# Substitutions in a minibinder against a Bombilactobacillus mucin-binding protein

The target was a mucin-binding protein from *Bombilactobacillus folatiphilus*, possibly a single domain of it.

Target sequence: MIRYINYHQPQGYEIMDSPQQTITVDDSGKRTISVYVDHKIQTASESKSFLRTINLHYPSGAIKIIDQTVLLKRNLYVDQVTNETVYGTWNTGSFDEYLVPTMKGYTASKTTVPTQTVTSDSPSSMTIDIYYTKNA

The starting design was a 67-residue minibinder: MRKPGKIPFTDKDGNKRVLEVIYEIVDGEVEILRATIYDENGNKVEEVEPEDAKYYIDDEEMKRLLQ

Computed backbone of the complex, before any changes:
């Protein structure tokens, strides 16, 4: 059984499997196997958080607060040789539809808060206020 | 049979509160007998007249009290 020991790898490089490997023999009969290396790429991610707050304003002045959150992510690829970063694209998300509860004797200013697409360019926070108005 | 209920809310000044009610179920409806507002530390903030407790409670929460 033969094992490789003390294989030296330059900083920031990773060993590549190659369908073509070169074996050379020098003038002393020494066999050399060429191993291809490339830049080691560190994968990371970054995120953005988005908040939609829904305030239900009751006739008493009491407020029920519903917070909806969306997290968007993109990959980062950091070349360990050059320290350059390549930025992936942001994904998208959405705030789910919220069905506004009814209240006997009152009408809510909205019956639903609709689903809403979130992109990396969306505002990081927003507030929706819903008021209950007494029926005639 | 009298039941306790707790309904969290935020007052108009942004303070977290809990409406604690004592209620009964009469003919499939909630009847509030007592209502008291507490702060998040359990201190009494004010008493609410039972007939005014409905102005703190939406129908989704009323449905929970019926269960």
């Amino acid at each position: 059984m033969i094992r490789y020991i003390n294989y030296h790898q330059p900083q920031g490089y990773e060993i590549m499997d190659s369908p073509q490997q070169t074996i050379t023999v020098d003038d002393s009969g020494k066999r050399t196997i060429s191993v291809y290396v490339d830049h080691k790429i560190q994968t990371a991610s970054e995120s953005k958080s988005f908040l939609r707050t829904i305030n239900l304003h009751y006739p008493s002045g009491a407020i029920k607060i519903i917070d909806q959150t969306v997290l968007l992510k993109r990959n980062l690829y950091v070349d360990q040789v050059t320290n350059e970063t390549v930025y992936g694209t942001w994904n998208t998300g959405s705030f789910d539809e919220y069905l506004v509860p009814t209240m006997k004797g009152y009408t809510a200013s909205k019956t639903t808060v609709p689903t809403q697409t979130v992109t990396s360019d969306s505002p990081s926070s927003m507030t929706i206020d819903i008021y209950y108005t007494k029926n005639a | 049979m009298r039941k306790p209920g707790k309904i969290p809310f935020t007052d108009k000044d942004g303070n977290k509160r809990v409406l604690e009610v004592i209620y009964e179920i009469v003919d499939g409806e909630v009847e509030i007998l007592r209502a008291t507002i507490y702060d998040e530390n359990g201190n009494k903030v004010e008493e609410v007249e039972p007939e005014d407790a409905k102005y703190y409670i939406d129908d989704e929460e009323m449905k929970r009290l019926l269960q």

The site comprised two stretches of the target: a strand-loop-strand segment from L56 to I65, and a mostly looped segment from P101 to Y106, with Y132 nearby. All structures and binding effects described here were computed, and experiments would be required to confirm them. Each round modified the best design so far, called the template. Residues below belong to the binder unless marked as the target's.

## Round 1: P8E

P8, in the first strand, had no stable contact with the target. Glutamate there ranked far worse. E8 only grazed target K64, while D58 and E60 lost their salt bridges to that lysine. The proline may have helped maintain the strand's shape.

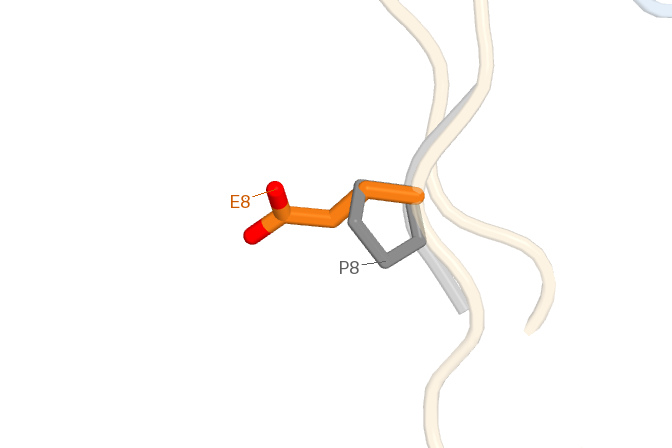
P8E, with the old side chain in gray and the new in orange; target residues, blue in other close-ups, are too distant to appear. In every panel, a dashed line is a polar contact in that particular model; the text follows the consensus of the predictions, so the two can differ.

## Round 2: P8E/Y55L

P8E was paired with a substitution in the first helix, where Y55 lay against target P59, S60 and Y106 and hydrogen-bonded to S60 through its backbone. The pair was predicted to be neutral and was not retained. L55 kept all but the P59 contact. Leucine evidently offset P8E, although the salt bridges to target K64 were still missing, so their loss alone did not explain round 1.

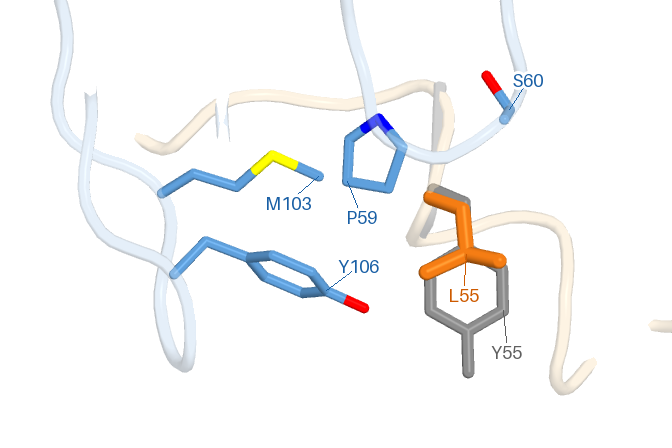
Y55L beside target P59, S60, M103 and Y106.

## Round 3: K54W/E61D

K54 brushed target M103, and E61 made no persistent contact. The variant was less likely to bind, by the model. The bulkier W54 gained no real packing, and D61 formed a salt bridge with target K64 while E60 lost its own. That exchange may have been unfavorable, but neither substitution was tested alone.

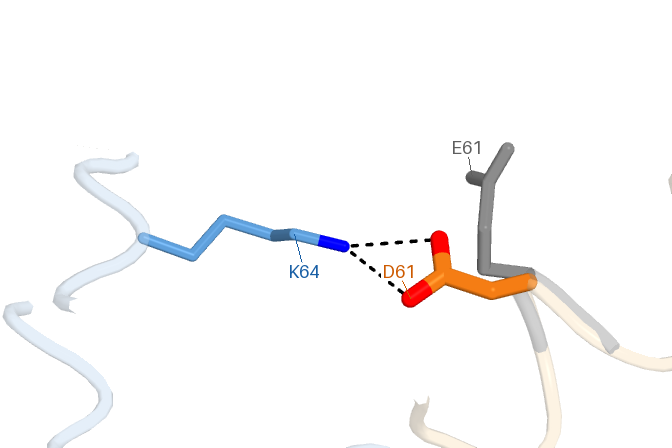
E61D with target K64.

## Round 4: Y55L

Y55, which contacted target P59, S60 and Y106, was now replaced on its own. This design ranked better and became the template. L55 preserved the backbone hydrogen bonds and the packing against target S60 and Y106, and E29 gained a salt bridge to target K104. A smaller side chain may have fitted this surface more easily than the aromatic ring.

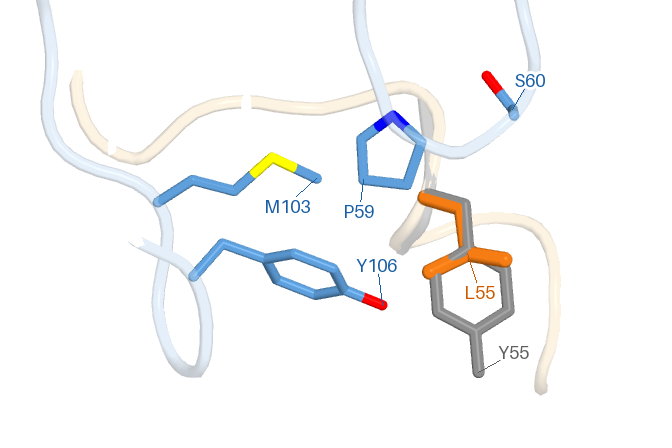
Y55L with target P59, S60, M103 and Y106.

## Round 5: T10V/R34E

T10 shared a backbone hydrogen bond with target I63 and rested on target I65; R34, in the third strand, had no regular target partner. The substitutions were predicted to improve binding, and both were carried forward. Contacts were unchanged at both positions. Valine favors strands and plausibly suited the nonpolar isoleucine, but the charge reversal at position 34 could also have contributed.

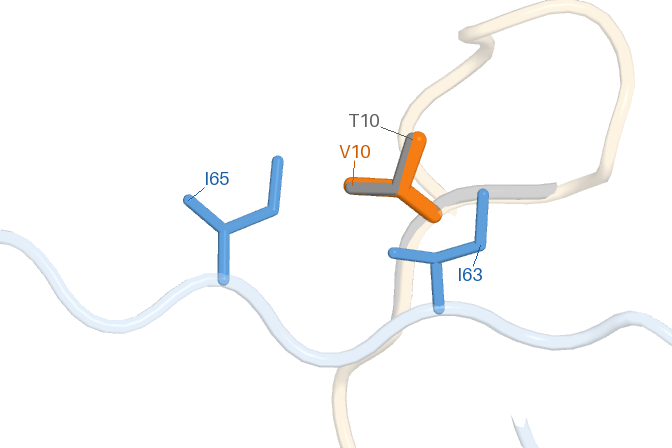
T10V beside target I63 and I65.

## Round 6: F9R/Y56K

F9 and Y56 both covered target A62, and Y56 also touched target S60. The variant was far inferior by the score, and it could not be placed reliably on the target. Exchanging both rings for flexible, charged side chains probably removed the nonpolar cover over the alanine.

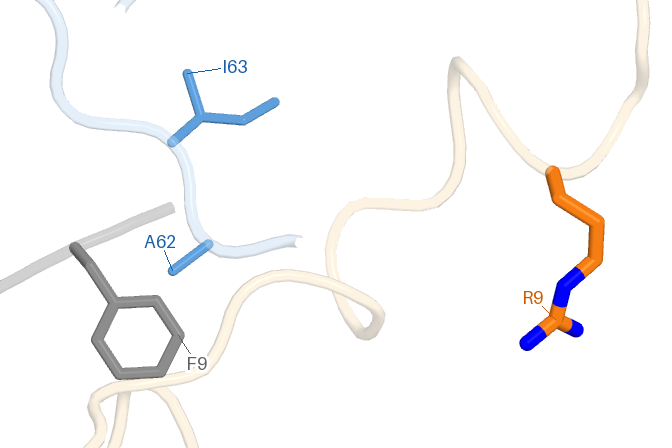
F9R overlaid on the template pose, with target A62 and I63.

## Round 7: L55Q

In the current template, L55 touched target P59, S60 and Y106. Glutamine ranked about the same, and leucine stayed. Q55 gave up target Y106 but maintained the backbone hydrogen bonds to target S60, suggesting that a hydrophobic side chain was not essential here.

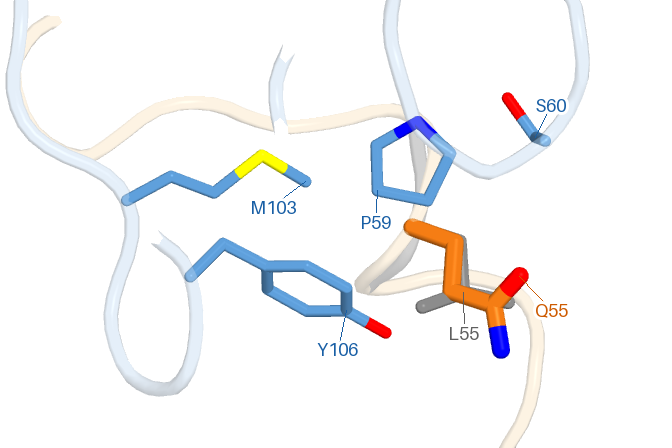
L55Q near target P59, S60, M103 and Y106.

## Round 8: V10K/D58I

V10 contacted target I63 and I65. D58, in the loop between the helices, hydrogen-bonded to target Y58, lay against that ring and target P101, and paired with target K64. The substitutions were predicted to be strongly deleterious. K10 retained valine's contacts, whereas I58 packed against target Y58, P101 and Y132 without the polar bonds. E60 also lost its contacts, although E61 gained a hydrogen bond to target Y58. Loss of the aspartate was a plausible, unisolated cause.

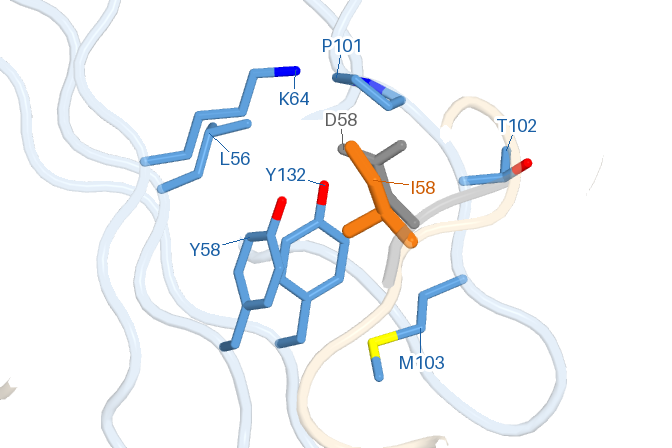
D58I among target residues including Y58, K64, P101 and Y132.

## Round 9: L55K/Y56F

L55 adjoined target P59, S60 and Y106, and Y56 adjoined target S60 and A62. Predicted binding was essentially unchanged, so the template stood. K55 kept the backbone bonds but lost target Y106, as glutamine had. F56 reproduced the tyrosine's packing, implying that the hydroxyl was dispensable.

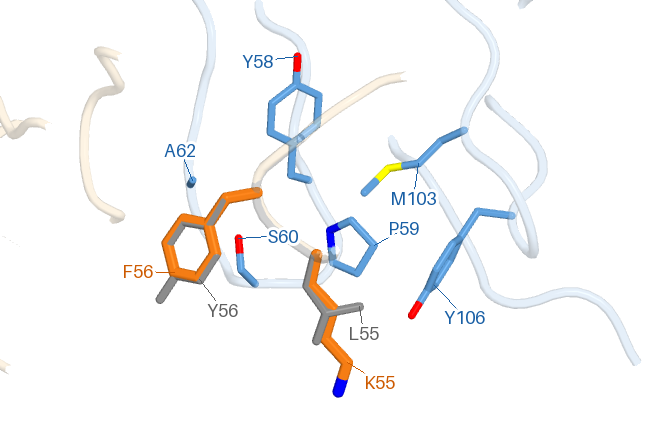
L55K/Y56F with target Y58, P59, S60, A62, M103 and Y106.

## Round 10: K12R/D58E

K12, in a loop, skimmed target G61, while D58 engaged target Y58, K64 and P101. Although both charges were conserved, the design ranked far worse and had no dependable binding mode. Glutamate's extra length may have misplaced the carboxylate, though an effect of arginine could not be excluded.

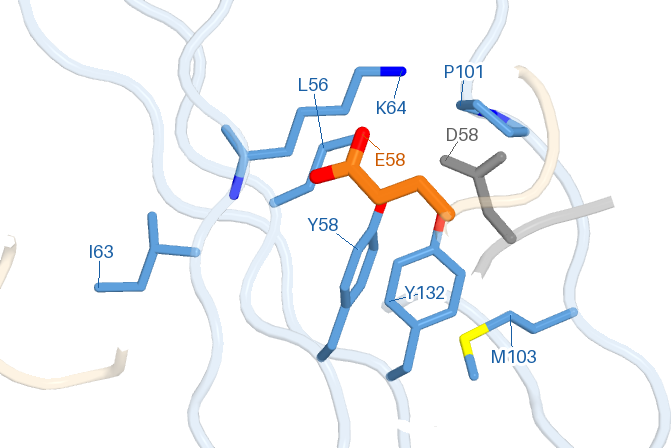
D58E superimposed on the template pose, near target Y58, K64 and P101.

## Round 11: D58N/D59A

D58 bonded to target Y58 and K64. D59, in the second helix, hydrogen-bonded to target T102 through both backbone and side chain and lay against target T102 and M103. The pair was predicted to impair binding severely, leaving the binder's position uncertain. Removing both carboxylates probably cost the salt bridge and the side-chain bond to the threonine.

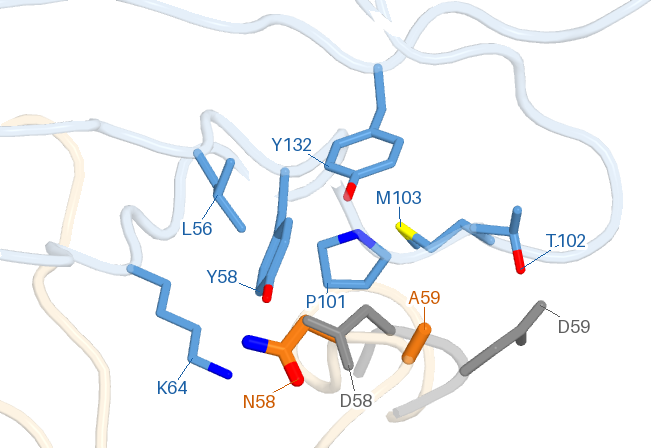
D58N/D59A overlaid on the template pose, near target Y58, K64, T102 and M103.

## Round 12: F9I/D59N

F9 rested on target A62, and D59 on target T102 and M103. The variant was inferior by the score. I9 still reached target A62, and N59 kept its hydrogen bonds but lost target M103. New contacts, from V10 to target I63 and from E61 to target K64, did not compensate. Either the missing ring or the missing charge could have been responsible.

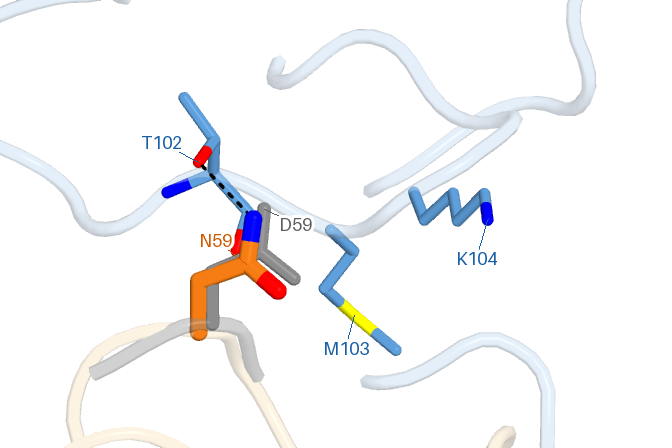
D59N beside target T102, M103 and K104.

## Round 13: E60Q

E60 formed a salt bridge with target K64 and leaned on target P101. Its amide counterpart was predicted to be neutral and was not adopted. Q60 kept only the packing, so this salt bridge appeared expendable, perhaps because D58 already paired with the same lysine.

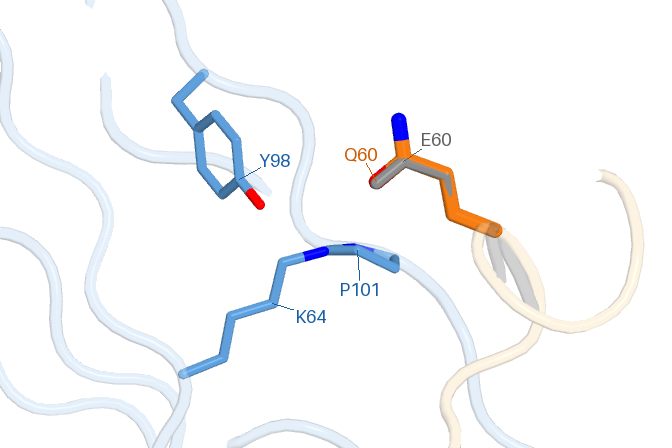
E60Q with target K64, Y98 and P101.

## Round 14: F9W

F9, which lay over target A62, was enlarged to tryptophan. By the model, this design was less likely to bind. W9 touched the same alanine, so the contacts offered no explanation; the larger ring may have fitted less well.

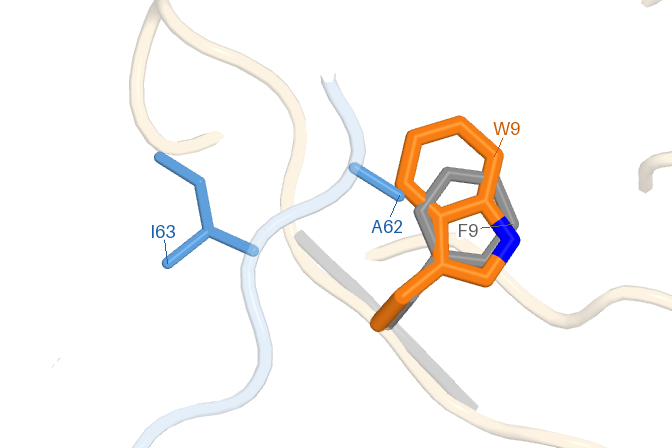
F9W beside target A62 and I63.

## Round 15: D58F

D58, the partner of target Y58, K64 and P101, was replaced alone. Phenylalanine ranked far worse. F58 packed broadly against target L56, Y58, K64, P101, M103 and Y132, but without aspartate's polar bonds. L55 also lost its bond to the backbone of target S60, and E61 replaced E60 at target K64. Added nonpolar contact apparently could not stand in for a small, well-placed carboxylate.

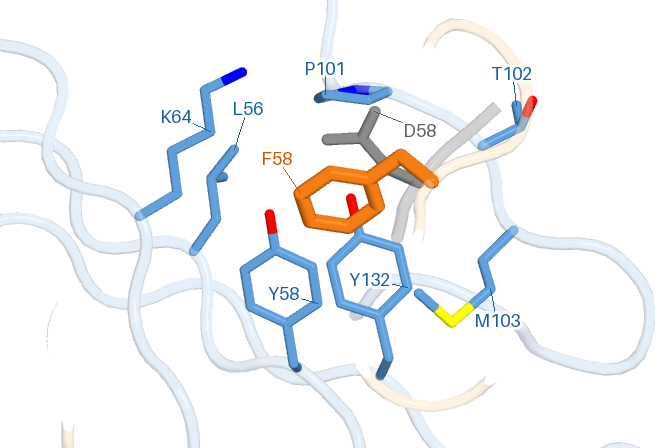
D58F among target L56, Y58, K64, P101, T102, M103 and Y132.

## Round 16: K12E/D59G

K12 made marginal contact with target G61, and D59 engaged target T102 and M103. The combination was predicted to be highly deleterious, and no reliable complex emerged. Glycine may have loosened the helix while removing the side-chain contacts, although the charge reversal at position 12 was an alternative cause.

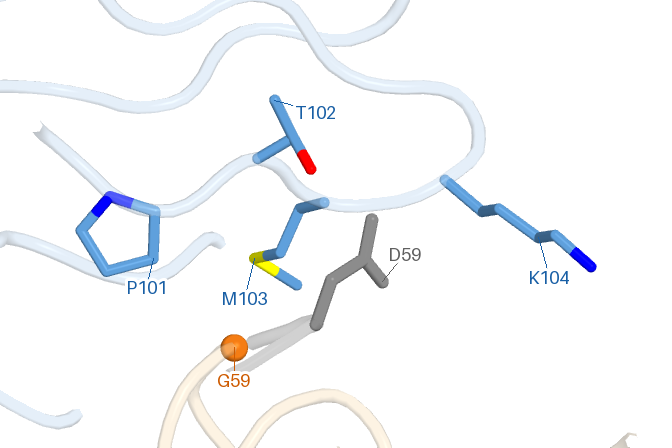
D59G superimposed on the template pose, with target P101, T102, M103 and K104.

## Round 17: F9Y

F9, in contact with target A62, received a hydroxyl group. The result was comparable by the score, and phenylalanine was kept. Y9 covered the same alanine, consistent with a preference for a six-membered ring. D58 lost its salt bridge to target K64, suggesting that the aspartate's value did not rest on that bond alone.

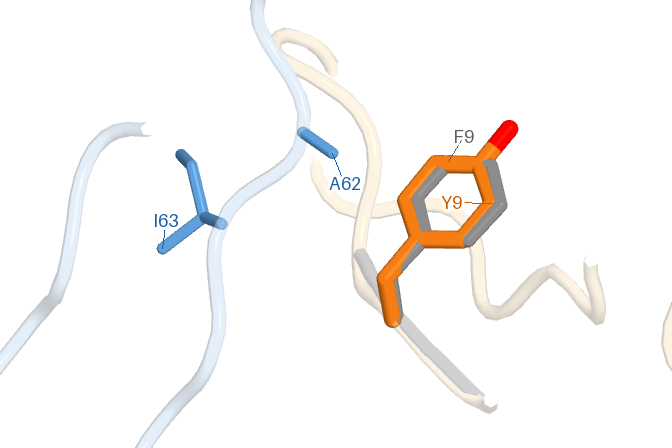
F9Y beside target A62 and I63.

## Round 18: D58V/D59Q

D58 and D59 hydrogen-bonded to target Y58 and T102, respectively. With both replaced, the design was much less likely to bind, by the model, and its placement was unresolved. As in round 11, the adjacent short acids seemed hard to replace, but their contributions could not be separated.

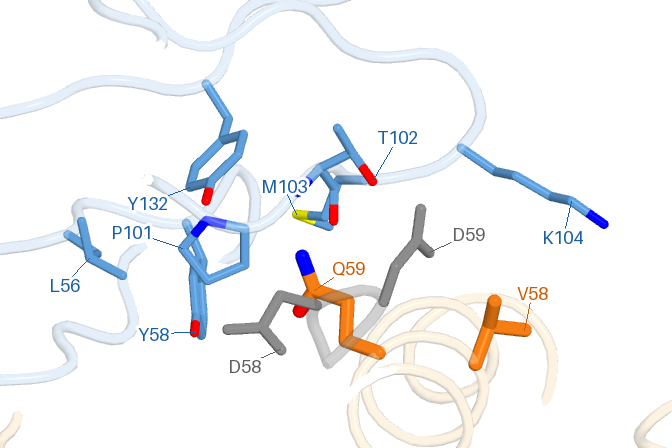
D58V/D59Q overlaid on the template pose, near target Y58, P101, T102 and M103.

## Round 19: F9N/V10A

F9 touched target A62, while V10 bonded to the backbone of target I63 and rested on target I65. The variant ranked far worse and yielded no trustworthy arrangement on the target. The smaller side chains probably reduced nonpolar packing, and both are poorer strand formers.

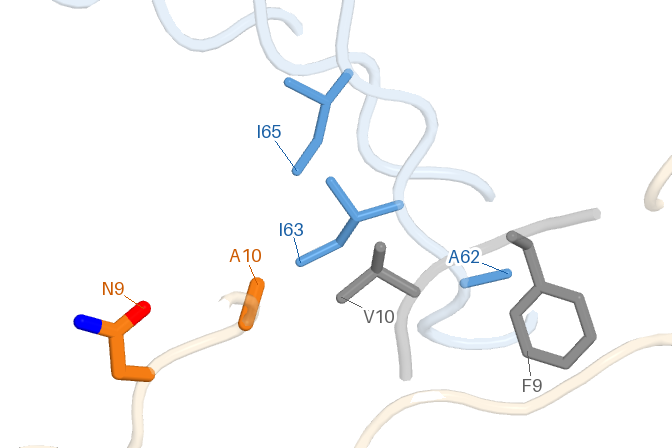
F9N/V10A superimposed on the template pose, with target A62, I63 and I65.

## The final design: T10V/R34E/Y55L

The best design overall was the template established in round 5, which ranked far better than the start and had a confidently predicted interface.

Final sequence: MRKPGKIPFVDKDGNKRVLEVIYEIVDGEVEILEATIYDENGNKVEEVEPEDAKLYIDDEEMKRLLQ

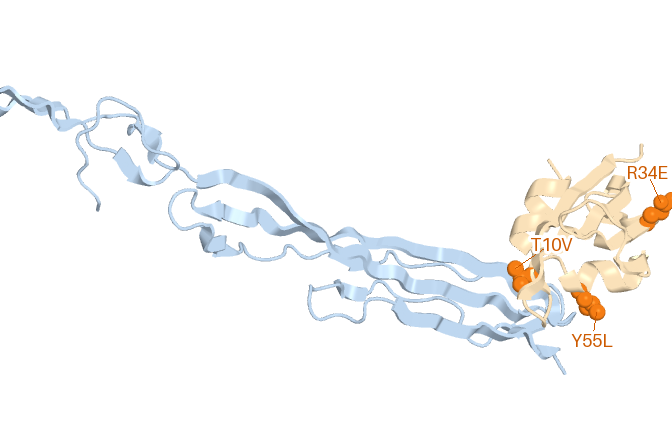
The final complex, with the target in pale blue, the binder in pale orange and the side chains that differ from the start as orange spheres.

## What the target wants from a binder

The predictions favored aspartates at positions 58 and 59, the first facing target Y58, K64 and P101 and the second facing target T102 and M103. Every variant that changed either ranked worse, usually far worse, although only D58F was tested alone. Along target A62 to I65, they favored a strand with phenylalanine or tyrosine at position 9 and a backbone bond from position 10, where valine, introduced together with R34E, did best.

Around target S60, position 55 supplied backbone hydrogen bonds and did better with leucine than tyrosine, while glutamine and lysine were tolerated. Position 56 accepted tyrosine or phenylalanine, and position 60 did not need its charge. The predictions argued against P8E, K54W/E61D, tryptophan at position 9, positive charges at 9 and 56 together, shrinking 9 and 10 together, and trading the aspartate at 58 for hydrophobic bulk.